# Side-chain swaps in a minibinder against an Acinetobacter alpha/beta hydrolase

The target is an alpha/beta hydrolase from Acinetobacter, possibly a single domain of it.

Target sequence: MIAHSIGSVIAYNYLIQHPELKIQALITLGSPLAFRVIQCHLQQPIQRPAALCGDWINFYSDADFLSAFPLNQKPFAFTPAIINKQITTDLAHPHLIEGYLRHPEFINNLLKLLKKSA

Starting binder: SLENLSLEELVRIARETEREIYKDPGFKELAKKLAKELIKEMEEKGDEKAAEEFFVDAVEEVED

A model of the two together, with the target as the first chain:
């Protein structure tokens, strides 16, 4: 499951509401989940979704206002932890999904996950 | 394999799951509400350019 921007918040809520799902990985890109205005609208307590059987990998960019910080503080200090990967996106358009998807770190991690599934 | 995927194909794959979730109008309405809250936050912090870029992106994601 790959989710960008607001889609990452929606994906989180979807997984929380569907604990019967078996999702092998969640990749979040440009996620605003670190904002308290977002966290206040999430079902409490904020927890690692039971539906997520594998890793949660979060790609964030210091150029992207919406995703400048990693998800490694409360309420997202889970066990197992969110794997936070800092990248640099396109400085002209730092939030756009294309900047995340073309990044070598994203491509390499996607390939690793797909090789595990094969 | 996936090593040969174009950027356009990656965007389509990444957004496919979001489209399935948005078939439920409850998630679509939540996305709109959260987008409005974020735009307000960015405008209050004085980054109107980031707010405008986010608004265009959020409309495309929700209405697709």
């Amino acid at each position: 499951m790959i989710a960008h921007s607001i889609g990452s918040v929606i994906a989180y809520n979807y997984l929380i509401q569907h604990p019967e799902l078996k999702i092998q990985a969640l990749i979040t890109l440009g996620s605003p989940l670190a904002f308290r205005v977002i966290q206040c609208h999430l079902q409490q307590p904020i927890q690692r979704p039971a539906a997520l059987c594998g890793d949660w990998i979060n790609f964030y960019s210091d150029a992207d206002f919406l995703s400048a910080f990693p998800l490694n503080q409360k309420p997202f200090a889970f066990t197992p932890a969110i794997i936070n990967k800092q990248i640099t996106t396109d400085l002209a358009h730092p939030h756009l999904i294309e900047g995340y998807l073309r990044h070598p770190e994203f491509i390499n991690n996607l390939l690793k996950l797909l090789k595990k599934s094969a | 394999s996936l090593e040969n995927l174009s950027l356009e194909e990656l965007v389509r794959i990444a957004r496919e799951t979001e489209r399935e979730i948005y078939k439920d109008p409850g998630f679509k309405e939540l996305a709109k509400k959260l987008a409005k809250e974020l735009i307000k936050e960015m405008e209050e912090k004085g980054d109107e350019k980031a707010a405008e870029e986010f608004f265009v992106d959020a409309v495309e994601e929700v209405e697709d």

All structures here are computed, as is every judgment that binding rises, falls or holds; none is measured.

## The contacts around target H41, H4 and H93

The first mutant is K33T/E37V. Binder K33 rests against target H41, and E37 against V37 and H41. Predicted binding stays level with the starting design, which remains the current lead. T33 only grazes H41, while the new valine keeps the contact with target V37, so long charged side chains seem dispensable here.

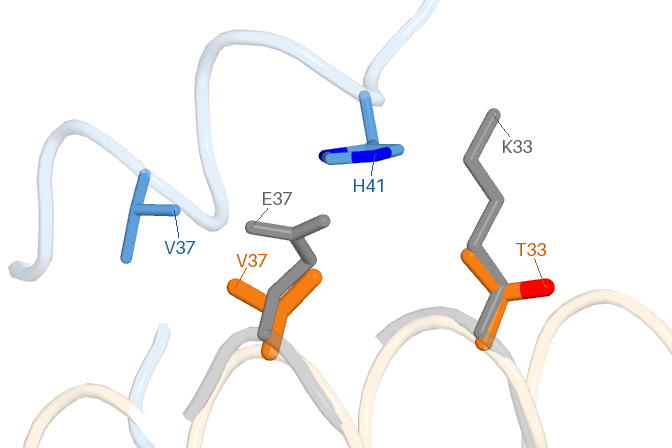
Binder swaps E37V and K33T beside target V37 and H41, with old side chains gray, new ones orange and target residues blue. Here and below, any dashes link polar atoms that lie close in one sampled model; the text counts only contacts that most of the models share.

E18N/E53Q changes two binder glutamates: E18 hydrogen-bonds to the backbone of target H4 and touches G7, while E53 hydrogen-bonds to H93. The model expects binding to fall. No reliable pose emerges, so the loss cannot be traced to either amide.

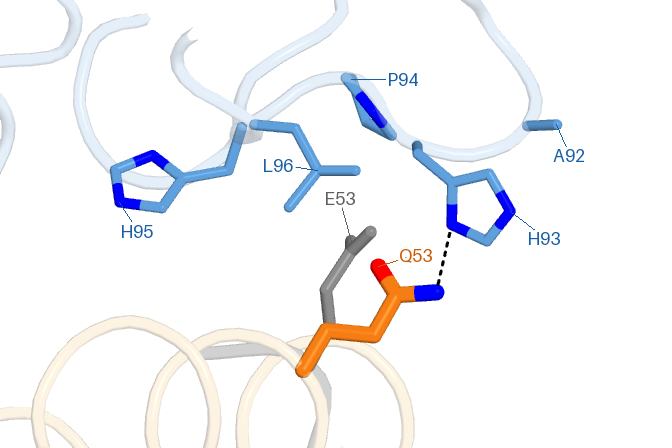
E53Q beside target residues A92 to L96.

E18T swaps the same helix 1 glutamate alone, removing the side chain that reaches target H4. Predicted binding is up against the current lead, and E18T is carried forward. T18 lies on target M1 and A3, and hydrogen bonds appear from binder T17 to the I2 backbone and from binder D57 to H4. A short side chain with a methyl group may let the helix settle against this strand.

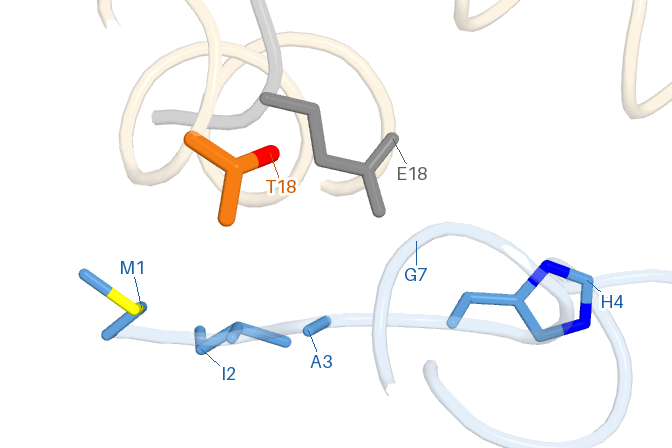
E18T beside target M1 to H4 and G7.

In L10F/E53R, binder L10 starts against target L101 and E53 against H93. This mutant is expected to bind far more weakly than the current lead. Its pose is uncertain, although an aromatic ring could crowd the helix contact and arginine reverses the charge facing H93.

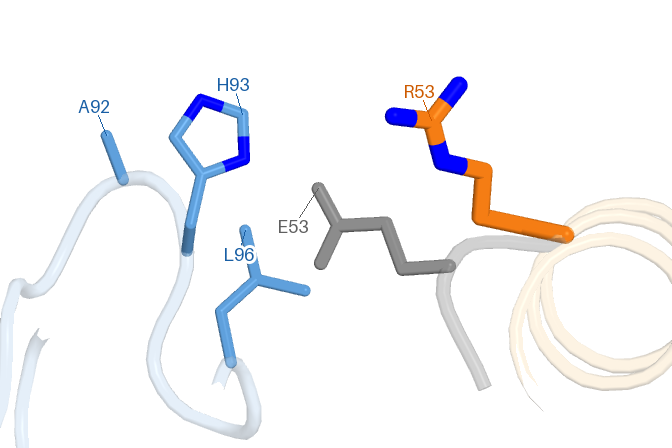
E53R, laid onto the earlier design's pose, beside target A92, H93 and L96.

## Helix 1 and the residues facing the target's loops

L7I/D47Q alters binder L7, which lies on target E98 and R102, and loop residue D47, which just brushes F65. The pair is predicted to make a far better binder and becomes the current lead. I7 keeps both contacts, and Q47 now rests on F65 as binder K45 leaves it. A longer, neutral side chain plausibly suits that aromatic ring, but neither swap is tested alone.

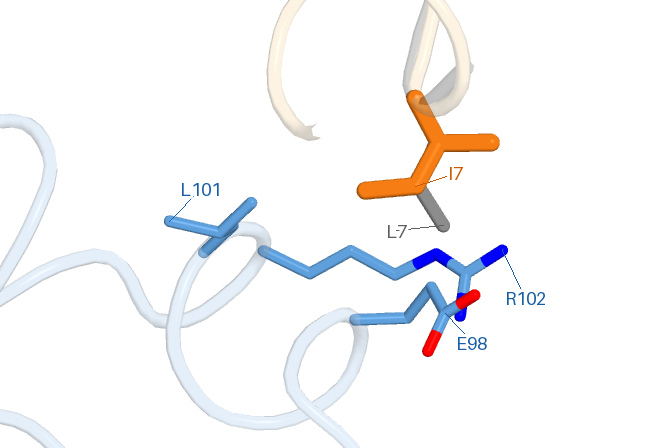
L7I beside target E98, L101 and R102.

A14M/E53L replaces binder A14, against target I2 and L101, and E53, which now touches H93, H95 and L96 and hydrogen-bonds to H93 and the H95 backbone. The computed verdict is much worse binding. M14 reaches I2, A3 and I97, but L53 merely skims A92 and H93. Leucine cannot supply the hydrogen bonds, and methionine may also push helix 1 out of place.

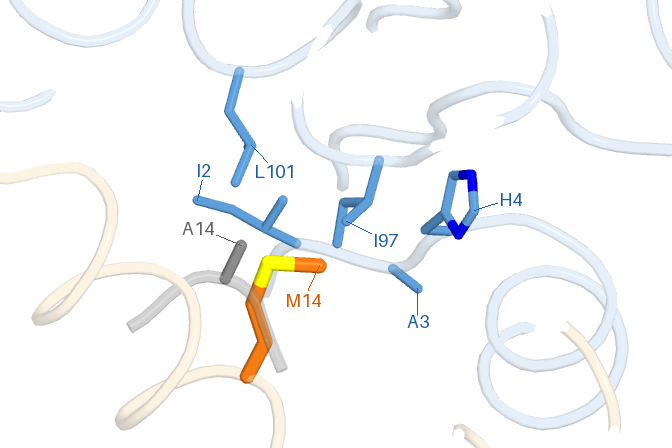
A14M beside target I2, A3, H4, I97 and L101.

E3Q/L10M changes two light contacts, binder E3 with target L111 and L10 with L101 and I107. The model expects binding to hold, and the current lead stays. Q3 remains marginal, while M10 sits more fully on L101. Flexible methionine appears to be an adequate substitute for leucine.

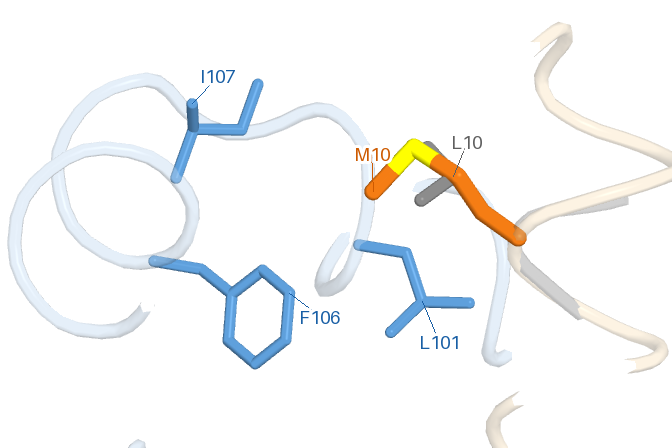
L10M beside target L101, F106 and I107.

A35I enlarges a helix 2 alanine that scarcely reaches target I6. Predicted binding is flat against the current lead. I35 does meet I6, but binder E53 loses packing on H95 and E61 loses its hydrogen bond to the G7 backbone, so gains and losses may cancel.

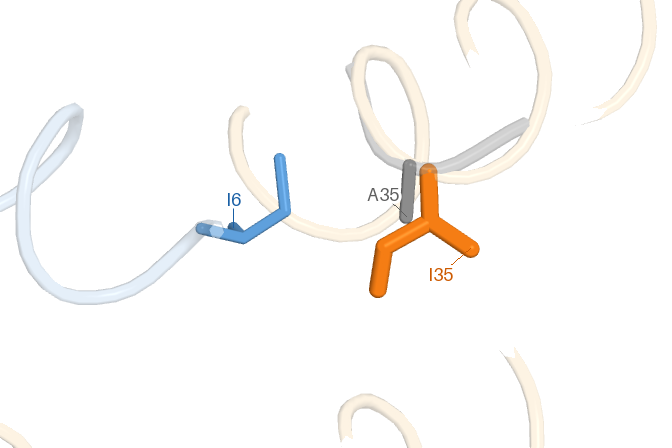
A35I beside target I6.

V11L/E61V alters binder V11, seated on target I97, E98 and L101, and E61, the partner of the G7 backbone. This mutant is expected to bind far less well. L11 keeps I97 and L101 but loses E98, and V61 trades the hydrogen bond for contact with I6. Either a poorer fit at 11 or the missing carboxylate at 61 could be responsible.

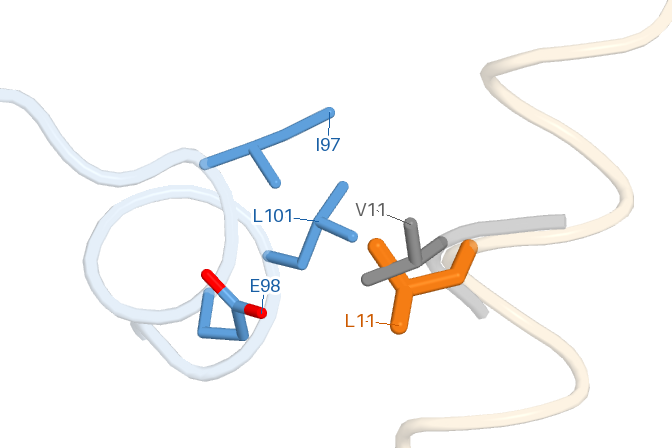
V11L beside target I97, E98 and L101.

## Helices 2 and 3 along the target's loops

A50R/E53D changes binder A50, against target F65, and E53, on the H93 to L96 loop. The pair is predicted to leave a much poorer binder. R50 only brushes A63 and F65, and D53 makes no lasting contact. Aspartate keeps the charge but may be too short, while arginine may be too bulky beside F65.

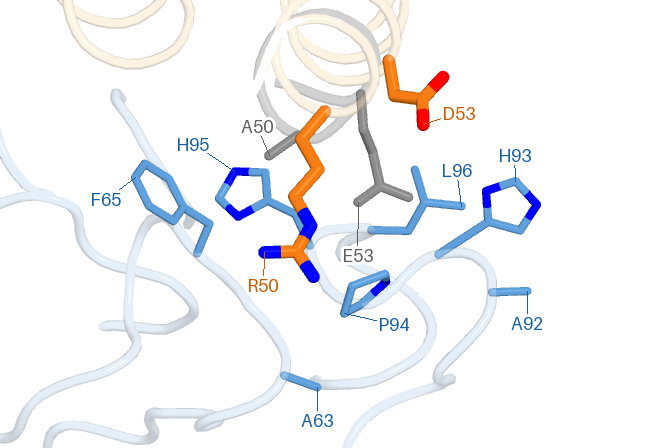
E53D and A50R beside target A63, F65 and A92 to L96.

E3M/A35M puts methionine at two binder positions that hardly touch the target, near L111 and I6 respectively. The computed verdict is steady binding, so neither swap is kept. M3 finds no stable partner, and M35 meets I6 while E61 again loses its backbone hydrogen bond. As with isoleucine, extra bulk at 35 seems to bring no net benefit.

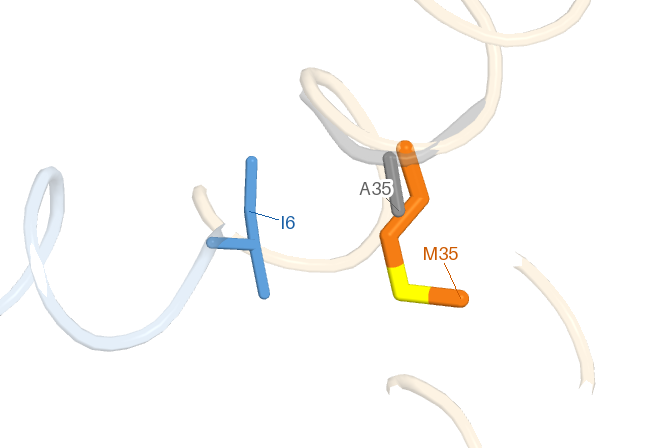
A35M beside target I6.

E41M/E61I replaces binder E41, which skims target F35 and V37, and E61, hydrogen-bonded to G7. The model expects binding to fall sharply. M41 lies on F35 and F65, but binder L38 loses F35 and I61 has no persistent contact. Methionine may simply displace a neighbor, while isoleucine cannot hydrogen-bond through its side chain.

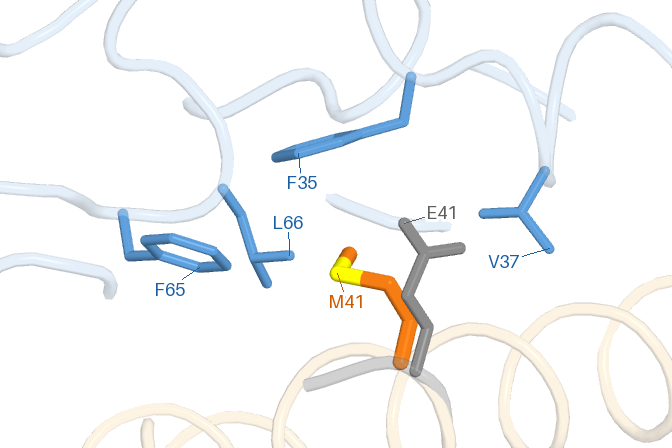
E41M beside target F35, V37, F65 and L66.

I7P/E61N changes binder I7, on target E98 and R102, together with that same E61. Predicted binding is far below the current lead. P7 only grazes I107, N61 makes no steady contact, and binder L2 leaves L110 and L111. Proline may distort the start of helix 1, and asparagine lacks both the reach and the charge of glutamate.

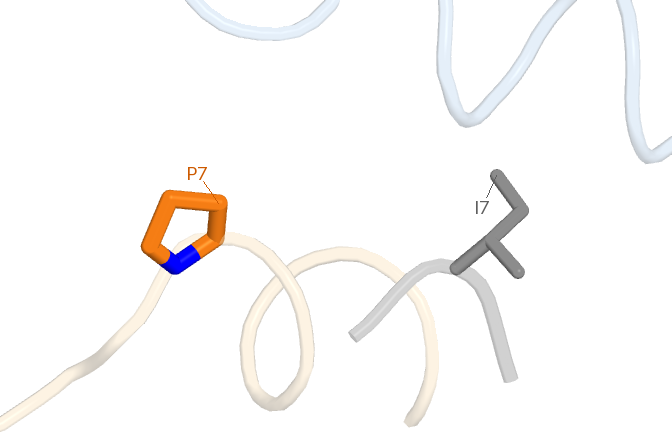
I7P, with the old binder laid onto the new pose and no target residue close enough to draw.

## The binder's termini and the contacts near target I10

L2I/V62I alters both ends of the binder: L2 rests on target L110 and L111, and V62 barely reaches I6. This mutant is predicted to bind more strongly, and it becomes the current lead. Binder I2 adds L114 to its contacts, and I62 sits against I6. Both appear to fit hydrophobic surface more closely, though their contributions cannot be separated.

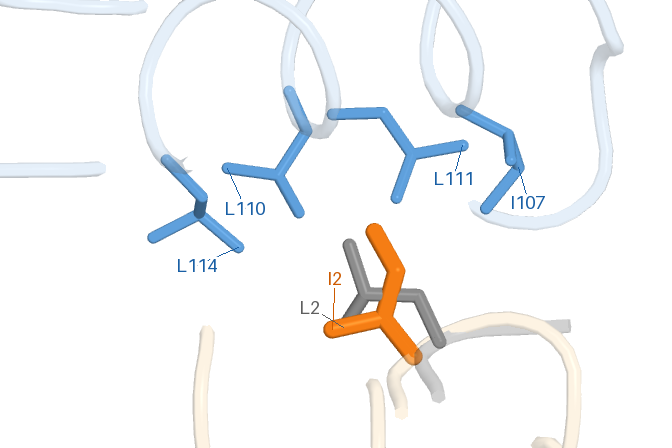
L2I beside target I107, L110, L111 and L114.

Y22R replaces the helix 1 tyrosine that lies against target I10. It is predicted to make a poorer binder. R22 keeps no stable contact, probably because a flexible, charged side chain covers isoleucine less well than an aromatic ring does.

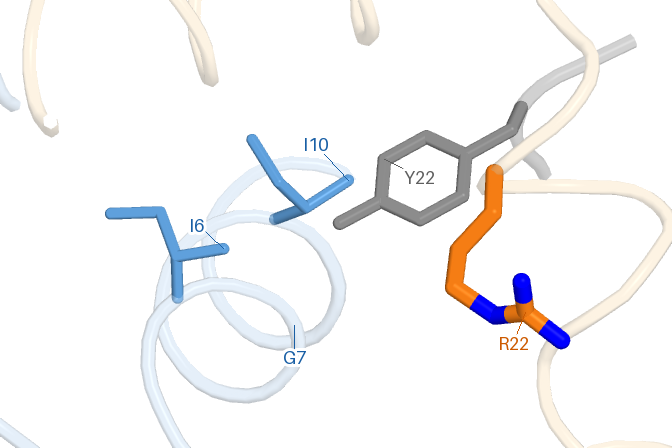
Y22R beside target I6, G7 and I10.

L10I/K49M changes binder L10, on target L101, and K49, which lightly touches A92. The computed verdict is worse binding. Neither new side chain holds a contact, and binder I2 loses L110. Isoleucine branches nearer the backbone and may miss the surface that leucine and methionine reach, although K49M could also contribute.

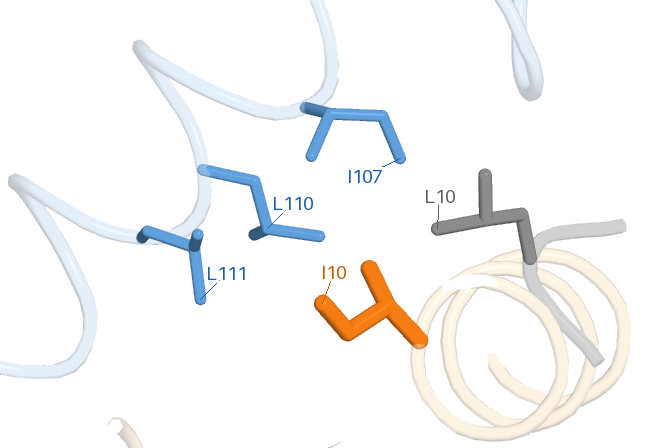
L10I, with the old binder laid onto the new pose, beside target I107, L110 and L111.

A31K/E53Q replaces binder A31, against target I10, and E53, which touches H93, H95 and L96 and hydrogen-bonds to the H95 backbone. The model expects a steep fall in binding. K31 meets I6 instead, Q53 bonds to the A92 backbone, and binder I7 leaves E98 and R102. The binder seems to shift, whether through crowding by lysine or loss of the glutamate's charge.

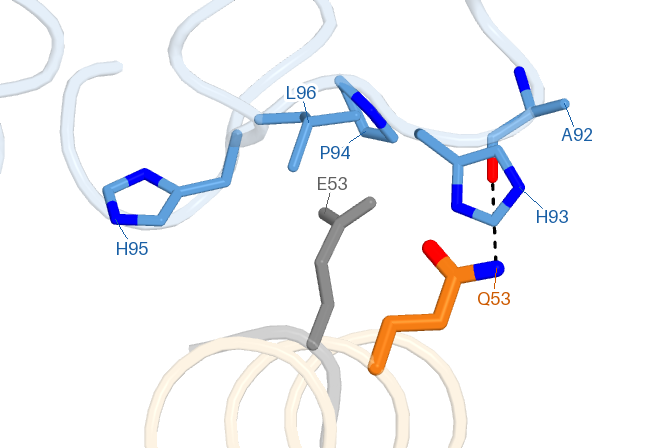
E53Q beside the target loop from A92 to L96.

F27H swaps the helix 2 phenylalanine that spans target I10, N13, Y14 and Q17. Predicted binding is down against the current lead. H27 keeps I10 and Y14 and hydrogen-bonds to Q17, but loses N13. The new bond apparently does not compensate for a smaller, more polar ring.

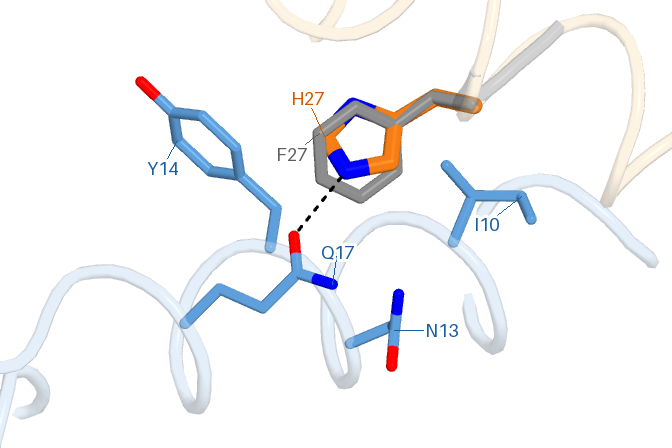
F27H beside target I10, N13, Y14 and Q17.

## The interface as a whole

The best design carries L2I/L7I/E18T/D47Q/V62I. It has a confidently modelled interface and is predicted to bind far better than the starting design.

Final binder: SIENLSIEELVRIARETTREIYKDPGFKELAKKLAKELIKEMEEKGQEKAAEEFFVDAVEEIED

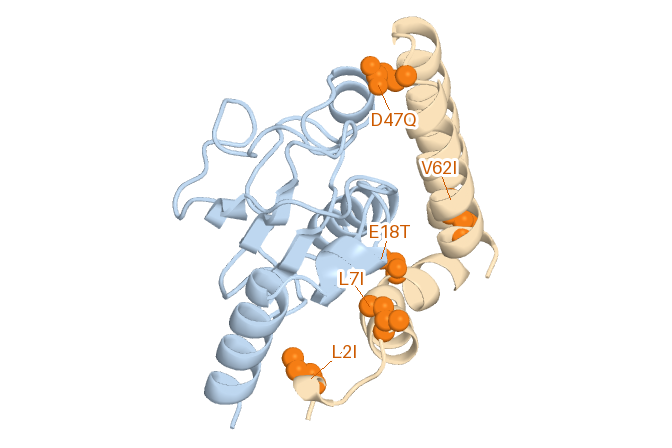
The final complex, with the target pale blue, the binder pale orange and side chains that differ from the start as orange spheres.

The predictions favor close-fitting nonpolar contacts over added bulk. Binder positions 2, 7 and 62 do well with isoleucine, facing target L110 to L114, E98 and R102, and I6 respectively, while neutral Q47 meets F65. These four swaps are supported only in pairs. Single swaps give clearer evidence for a short threonine at 18, beside target A3 and G7, and for tyrosine at 22 and phenylalanine at 27 over target I10. Binder L34, L38, M42 and F54 supply further hydrophobic contacts but are untested.

The predictions also favor keeping glutamate at 53, on the target's H93 to L96 loop, and at 61, by the G7 backbone. Every mutant replacing either fares worse, though each carries a second swap, and E61 can lose its hydrogen bond without a predicted penalty. Positions 3, 33, 35 and 37 tolerate the swaps tried, and 10 accepts leucine or methionine. Arginine at 22 and histidine at 27 are best avoided, as are, on the weaker evidence of paired swaps, proline at 7, phenylalanine or isoleucine at 10, and larger side chains at 11, 14, 31 and 50.